Student: The target is a Schlafen AlbA-2 domain-containing protein from Eubacteriales: MTELIYDKTSPDAEYYELLISLMERWEYEIVEFKEAKGQYSEDKIGQYFSAISNEANLKNQQYGWFILGVSEQKQKYPVGTSFKQGASVLIEKFKYEIGRETTDGMTFLDVIELNPVYEGKPRRVLMFKIPAAVAGMPTEWKTRYYARSGESLGSS

The starting design is a 91-residue minibinder: MSKDFPDIVMTKKEALEALLSFMKAGILTQEQRDSVVKGEGKSVDEVIEEIKKEHPDVSPKTLAVIHFLLGTFAKGYAGMTEEELEEKIKQ

This is the structural model for those sequences.
């Protein structure tokens, strides 16, 4: 696996290490990777929010992750995303807009922006932290529950 | 290996109707539901394996819907009889 390069003395070092760990375990139902080099549908993000939130509850986890700027191939690597790039207010507005359509206004617990260097270039990555659903009250997106029907594959 | 995530979509009413339908068909028993939702018995995975054994004609997608309903949804309706679920759906 080609190595990500980042400042190990950064306050964000633990998030870089988390990203690396998650990319090495790409077949986990509460983690989803999308390239999203440019735009990505708010509606699709909302669907993933609902599905990941509900799956985290089923797995007795506190949260899951939706990650933009990473390849969707079996071997994960940063590709970079321009999603809501520019000012932090764009991300805060987006979090609010998602919460308008979810159960009880649930939204991302945090959105972490990282800029690992991969193949000599900084590749912007966004990590959206999704709270687990409350037992008995599945997380909706636009009045619908989302979940996955697929089988969880073990590590190969 | 599923490529379509998420691929289960239901409204609250559809989830209640599905839960009731599985119970009326005998695919999901009251005992199995209670064992999971009251937290004193079998895991969701154990119930799913029982259903696969007892109802080998149930599709993988149907099993996944039951998995979601038992694991995340049904606890909000713990203790309701089929009749109570029917009444809830009418509202």
């Amino acid at each position: 696996m080609t190595e990500l390069i980042y400042d190990k003395t950064s306050p964000d070092a633990e998030y870089y290490e988390l990203l690396i760990s998650l990319m090495e375990r790409w077949e986990y139902e509460i983690v989803e990777f999308k390239e999203a080099k440019g735009q990505y549908s708010e509606d699709k993000i909302g669907q993933y929010f609902s599905a990941i939130s509900n799956e985290a509850n089923l797995k007795n986890q506190q949260y899951g992750w939706f990650i933009l700027g990473v390849s969707e191939q079996k071997q994960k690597y940063p590709v970079g995303t321009s999603f809501k790039q520019g000012a932090s207010v764009l991300i805060e507005k987006f979090k609010y807009e998602i919460g308008r359509e979810t159960t009880d206004g649930m939204t991302f617990l945090d959105v972490i922006e990282l800029n690992p260097v991969y193949e000599g270039k900084p590749r912007r990555v966004l990590m959206f932290k999704i709270p687990a659903a409350v037992a008995g009250m599945p997380t909706e997106w636009k009045t619908r529950y989302y979940a996955r029907s697929g089988e969880s594959l073990g590590s190969s | 290996m599923s490529k379509d995530f998420p691929d289960i979509v239901m409204t609250k009413k559809e989830a209640l109707e599905a839960l009731l339908s599985f119970m009326k068909a005998g695919i999901l028993t009251q005992e199995q539901r209670d064992s999971v939702v009251k937290g004193e018995g079998k895991s969701v995975d154990e119930v799913i394996e029982e259903i696969k054994k007892e109802h080998p004609d149930v599709s993988p997608k149907t099993l996944a819907v039951i998995h979601f309903l038992l694991g995340t949804f049904a606890k909000g309706y713990a203790g309701m009889t089929e009749e109570e679920l029917e009444e809830k759906i009418k509202q």

Where do they meet?

Tutor: Binder residues 7 to 10 pair with the target strand running from Tyr145 to Ser149, while a binder helix lays Phe68 and Phe73 against target Pro138 and Tyr145. All structures and outcomes here are computed, and no experiment supports any statement about binding. Each trial alters the running best binder and is compared with it.

Student: What do Phe5Tyr and Thr72Ser do?

Tutor: The design is predicted to bind better and becomes the running best. Loop residue Tyr5 keeps its contacts with target Tyr48 and adds Arg148. Helical Ser72 gives up target Asn54 but retains Pro138 and the backbone hydrogen bond to Gly136. Either substitution could be responsible.

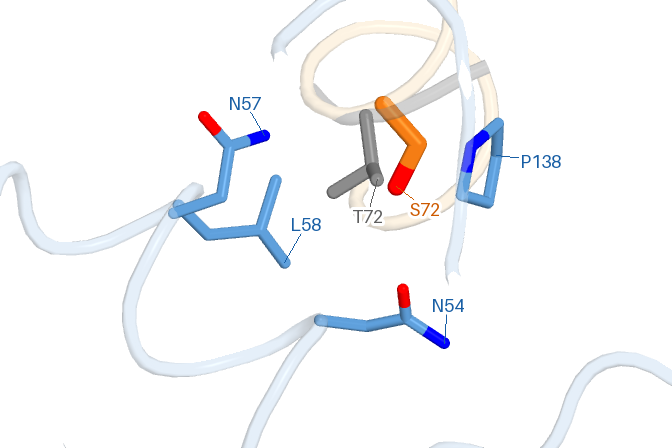
Thr72Ser near target Asn54, Asn57, Leu58 and Pro138, with the old side chain gray, the new one orange and target residues blue. These views use one predicted model apiece and draw its polar contacts as dashes; only those that persist from model to model count as bonds in the text.

Student: And Thr11Ile with Ser72Asn?

Tutor: Computed binding drops sharply, leaving no reliable placement for the binder. Thr11 only grazes the target, whereas Ser72 sits against target Gly136 and Pro138. Asparagine may crowd that spot, though the pair cannot be separated.

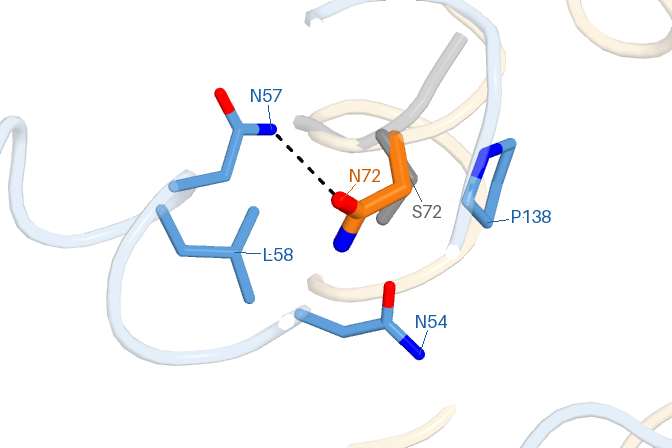
Ser72Asn near target Asn54, Asn57, Leu58 and Pro138.

Student: What about Pro6Asp and Gly76Tyr?

Tutor: The modelled interface deteriorates. Pro6 nestles among target Gln47, Tyr48, Ala51 and Tyr146, but Asp6 finds no lasting partner, and binder Asp7 loses its backbone bond to target Ala147. Charge probably suits this partly aromatic patch poorly, and Tyr76 reaching target Gly136 does not compensate.

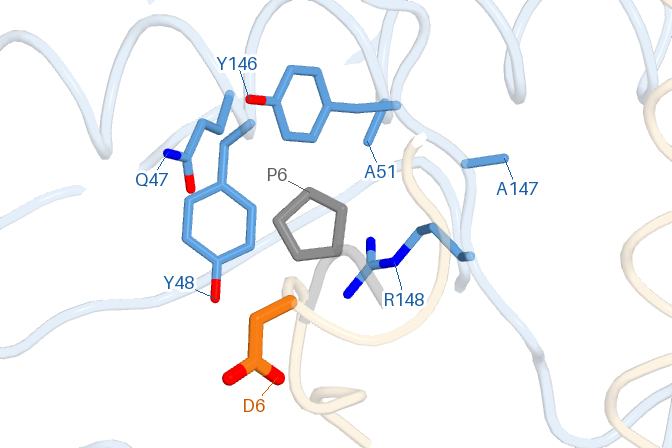
Pro6Asp near target Gln47, Tyr48, Ala51 and Tyr146.

Student: Ile8Val, Met10Leu and Gly76Gln?

Tutor: They are strongly disfavored by the calculation, which settles on no clear arrangement. Ile8 and Met10 pair backbones with target Ala147 and Tyr145. Even conservative substitutions might unsettle that pairing, but loop residue 76 changes too.

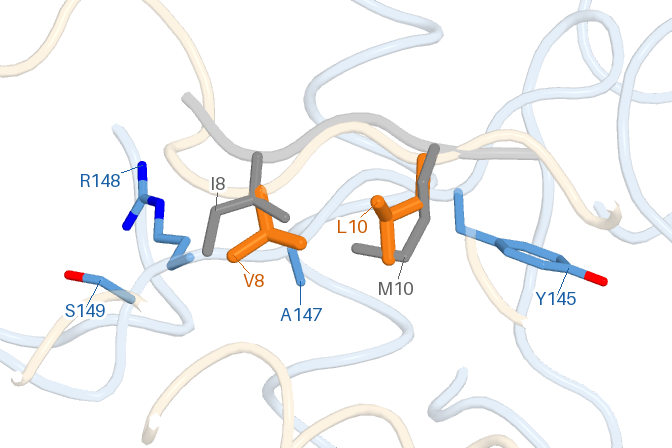
Ile8Val and Met10Leu beside target Tyr145, Ala147, Arg148 and Ser149.

Student: How do Glu49Gln, His67Asn and Gly71Lys fare?

Tutor: This design is predicted to bind worse. On the binder helix, His67 touches target Leu58 and Leu153, while Asn67 keeps only Leu153. Lys71 picks up Leu58, perhaps a poor replacement for a ring. Position 49 has little contact either way.

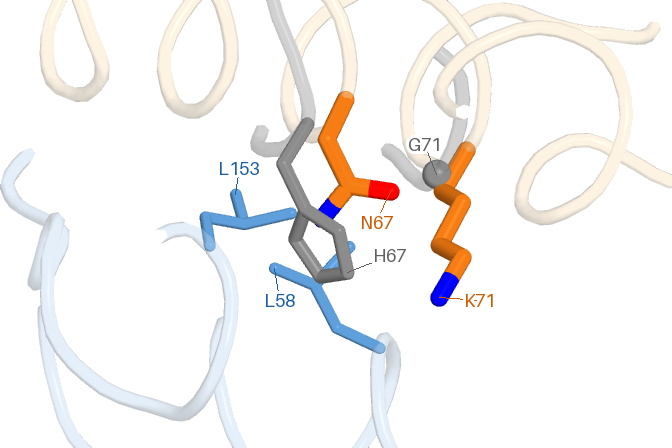
His67Asn and Gly71Lys beside target Leu58 and Leu153.

Student: Suppose we take Ile8Leu, Lys12Leu and Ala15Ile.

Tutor: Computed binding falls steeply, and the binder's position becomes uncertain. Lys12 and Ala15, in the first helix, both rest against target Tyr145. Branched replacements could crowd that ring, or Leu8 could fit the strand badly.

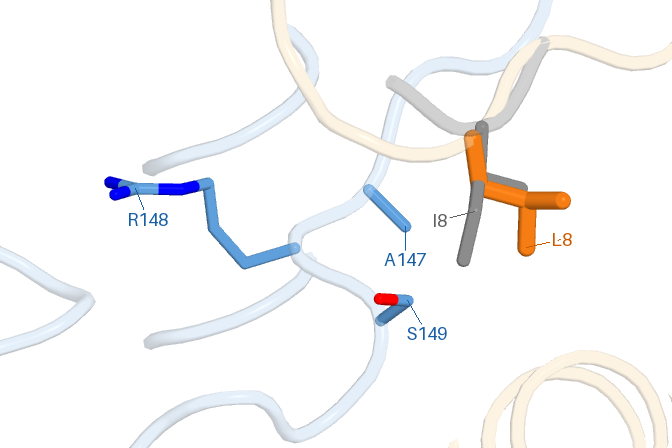
Ile8Leu beside target Ala147, Arg148 and Ser149.

Student: Met10Trp, His67Val and Ser72Tyr?

Tutor: These are predicted to be very damaging, and no dependable complex emerges. Large rings arrive where the binder meets target Tyr145 and Pro138, while valine shortens the reach toward target Leu58. Any of these could spoil the fit.

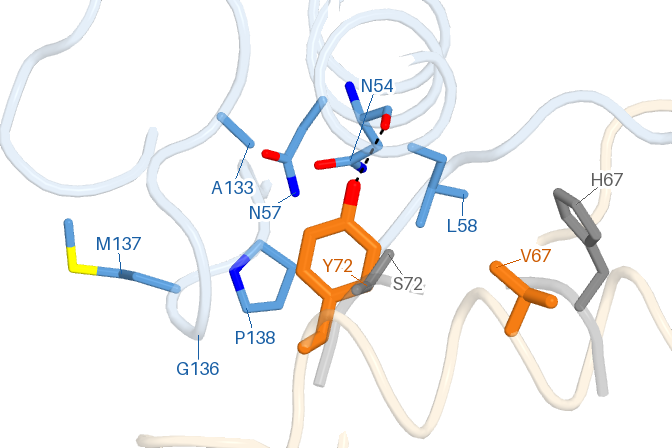
Ser72Tyr and His67Val near target Asn54, Leu58, Gly136 and Pro138.

Student: What happens with His67Tyr and Lys75Pro?

Tutor: The modelled interface improves, and both enter the running best. Tyr67 retains target Leu58 and Leu153, plausibly covering them more fully. In the binder loop, Lys75 only brushes target Ala135, whereas Pro75 lies against Ala135 and Gly136 and may stiffen the turn. Their contributions are not separated.

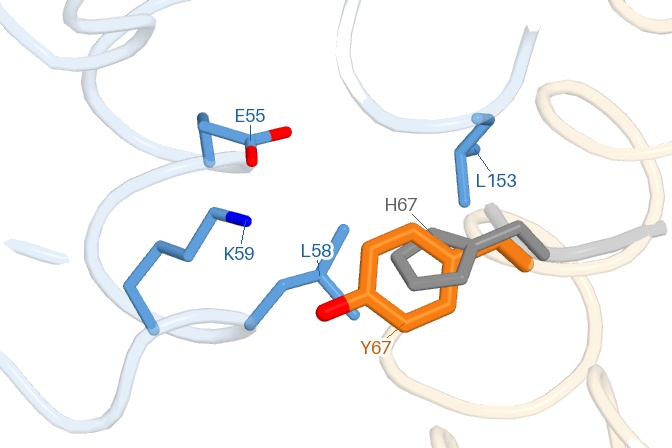
His67Tyr near target Glu55, Leu58, Lys59 and Leu153.

Student: Then Val9Tyr and Pro75Gln?

Tutor: The design is predicted to bind much worse, with no trustworthy docked structure. Val9 fits against target Arg144 and Tyr146, where tyrosine may be too large. Gln75 also removes the proline beside target Ala135.

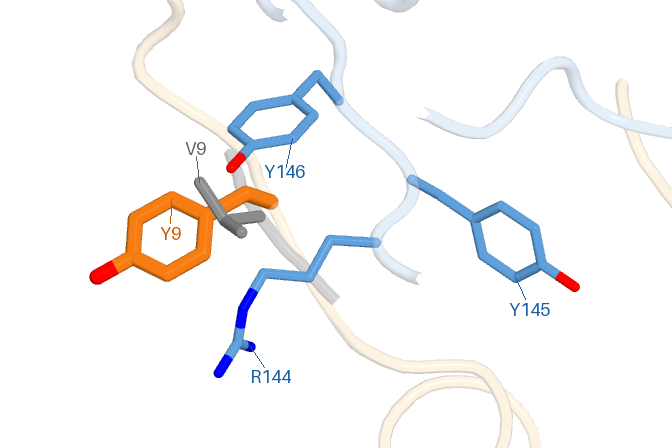
Val9Tyr beside target Arg144, Tyr145 and Tyr146.

Student: Lys52Ser and Ala64Leu?

Tutor: They are predicted to be tolerated, with little change, so the running best stays. Leu64 extends a helix contact from target Ser149 to Gly150 and Leu153, while Ser52 loses lysine's hydrogen bond to the target Ser155 backbone. Gain and loss may cancel.

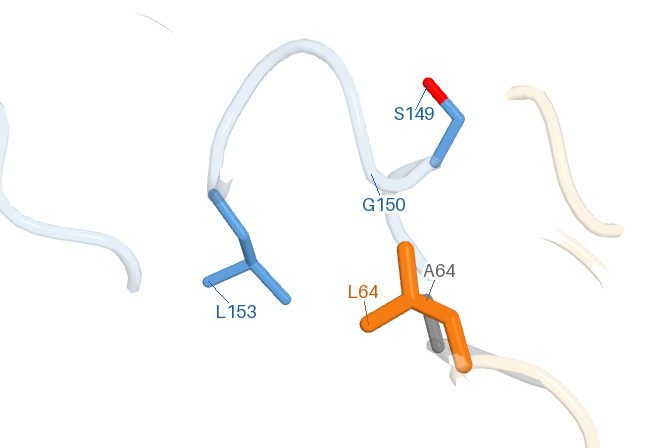
Ala64Leu beside target Ser149, Gly150 and Leu153.

Student: What of Phe68Leu and Ser72Ala?

Tutor: Computed binding goes far down, and the binder cannot be placed with confidence. Phe68 spans target Asn54, Pro138, Tyr145 and Ala147, which leucine may not manage. Alanine also lacks a hydroxyl for the hydrogen bond that Ser72 now makes to target Asn57.

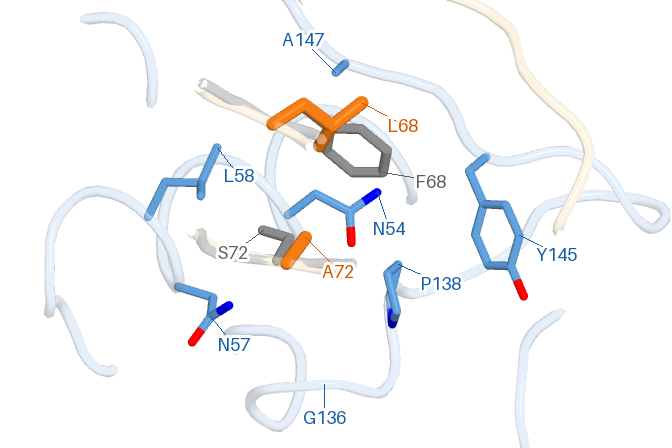
Ser72Ala and Phe68Leu near target Asn54, Asn57, Pro138, Tyr145 and Ala147.

Student: Pro60Thr with Phe73Ser?

Tutor: The modelled interface deteriorates greatly. Position 60 trades target Gly154 for Leu153, while Ser73 abandons phenylalanine's contacts with target Pro138 and Tyr145. Losing that hydrophobic cover seems the likelier cause.

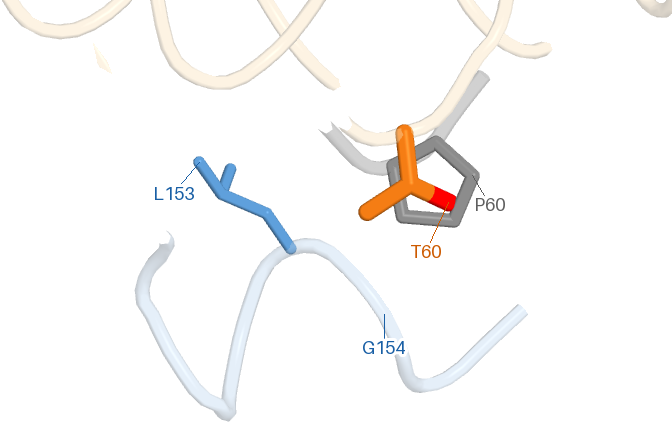
Pro60Thr beside target Leu153 and Gly154.

Student: And Lys3Asp with Ile8Asn?

Tutor: The pair is heavily disfavored by the calculation. Asp3 loses a backbone hydrogen bond to target Tyr48. Asn8 still pairs with target Ala147 and adds a bond to Arg148, but binder residues 7, 8 and 64 lose contacts with target Ser149. A nonpolar side chain may seat this strand better.

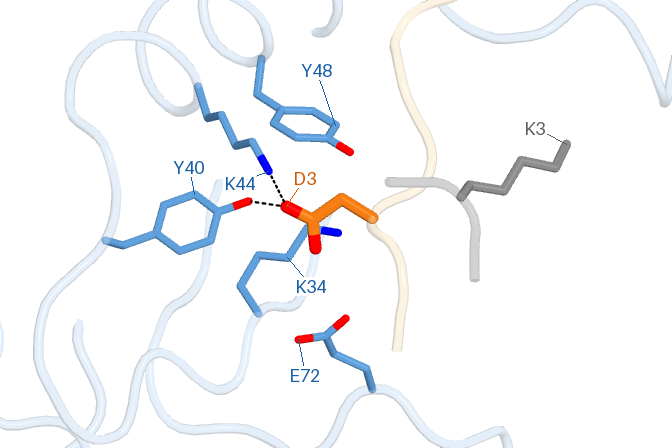
Lys3Asp near target Lys34, Lys44 and Tyr48, with the old binder laid onto the new pose.

Student: How about Lys3Phe and Asp7Glu?

Tutor: Computed binding goes down. Phe3 lets go of target Tyr48, and Glu7 loses aspartate's hydrogen bonds to target Ala147 and Ser149. The charge at 7 is unchanged, so side-chain length may matter in this arrangement.

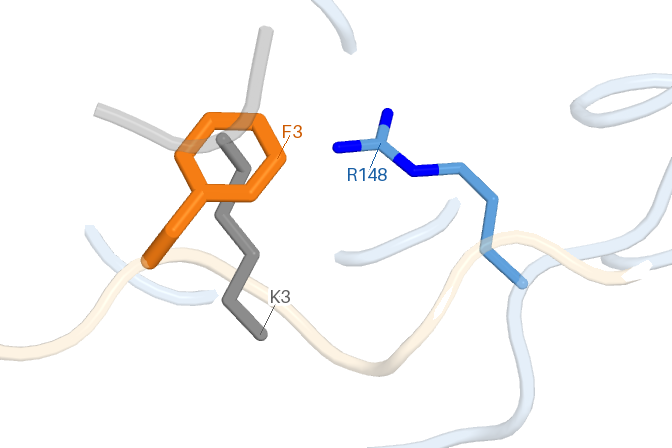
Lys3Phe with target Arg148, the old binder overlaid on the new pose.

Student: Asp7Leu, Lys52Ser and Phe73Met?

Tutor: That combination is predicted to bind far worse. Leu7 exchanges its strand hydrogen bonds for the patch around target Tyr48, apparently displacing neighboring binder residues. Met73 keeps target Tyr145 but loses Pro138. Lys52Ser is part of an earlier tolerated pair, so the other two are more suspect.

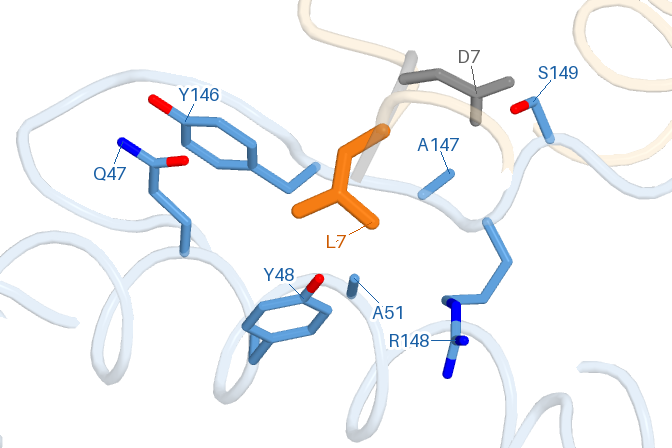
Asp7Leu among target Gln47, Tyr48, Ala51, Tyr146 and Arg148.

Student: What comes of Tyr5Arg, Pro6Tyr and Ala25Lys?

Tutor: Together they are predicted to be advantageous and join the running best. The binder shifts: Arg5 leaves target Tyr48 for a salt bridge with Glu27, despite the like charge of Arg148 nearby. Tyr6 pairs backbones with target Ser149 as Asp7 loses its bonds to Ala147 and the Ser149 backbone. Binder Lys52 gains a salt bridge with target Glu151, and Lys25 makes no steady contact. No single substitution can take the credit.

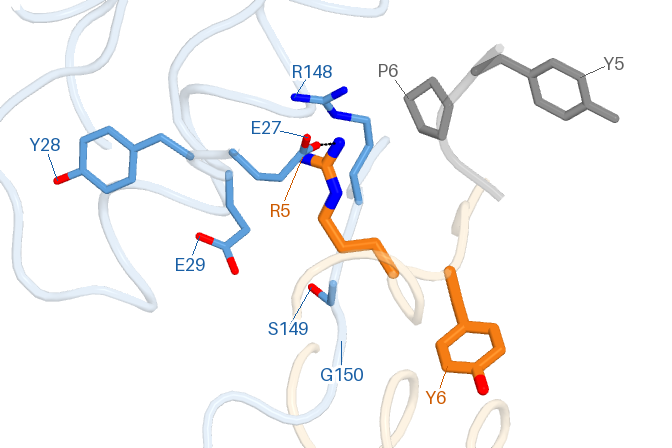
Pro6Tyr and Tyr5Arg near target Glu27, Glu29, Arg148 and Ser149, with the old binder laid onto the new pose.

Student: And Asp7Phe, Ile8Phe and Asp45Glu?

Tutor: Computed binding is about the same, so none is kept. Phe7 reaches target Tyr146, and Phe8 preserves the pairing with target Ala147. Glu45 remains peripheral, and the Lys52 salt bridge disappears. In the shifted arrangement, the strand seems to have room for rings.

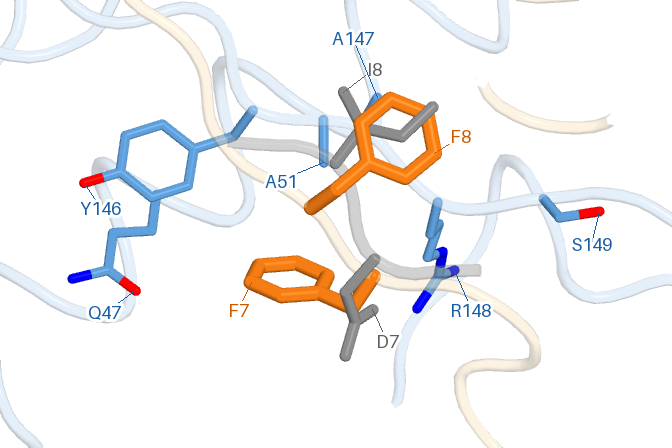
Ile8Phe and Asp7Phe near target Tyr146, Ala147, Arg148 and Ser149.

Student: Which design is best overall?

Tutor: The one carrying Phe5Arg, Pro6Tyr, Ala25Lys, His67Tyr, Thr72Ser and Lys75Pro, confidently modelled and predicted to bind far better than the start: MSKDRYDIVMTKKEALEALLSFMKKGILTQEQRDSVVKGEGKSVDEVIEEIKKEHPDVSPKTLAVIYFLLGSFAPGYAGMTEEELEEKIKQ

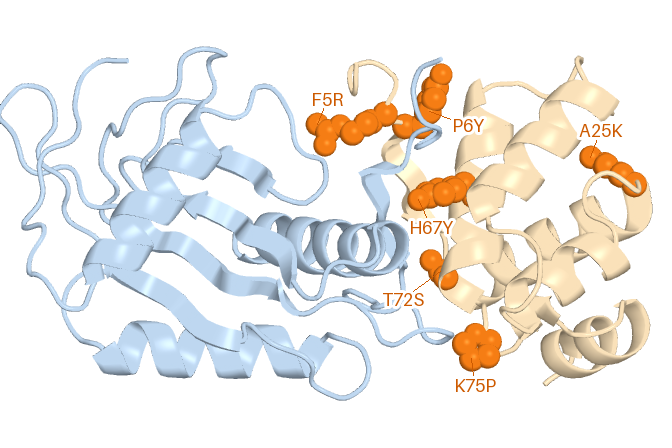
The final complex, with the target pale blue, the binder pale orange and side chains differing from the start as orange spheres.

Student: So what does this target want?

Tutor: The predictions favor a strand whose positions 6, 8 and 10 pair backbones with target Ser149, Ala147 and Tyr145, with nonpolar side chains at 8 to 10, including a compact Val9. They favor aromatic Phe68 and Phe73 around target Tyr145, with Lys12 and Ala15 alongside, and Tyr67 against target Leu58, hydrogen bonding to its backbone and to Lys59. Small, polar Ser72 and rigid Pro75 suit the target loop from Ala135 to Pro138, and Arg5 and Lys52 complement target Glu27 and Glu151.

They disfavor designs with aspartate at 6, asparagine at 8, bulk at 9 or 72, or no ring at 67, 68 or 73. Each of those warnings comes from combined substitutions, so it remains an inference about the individual position.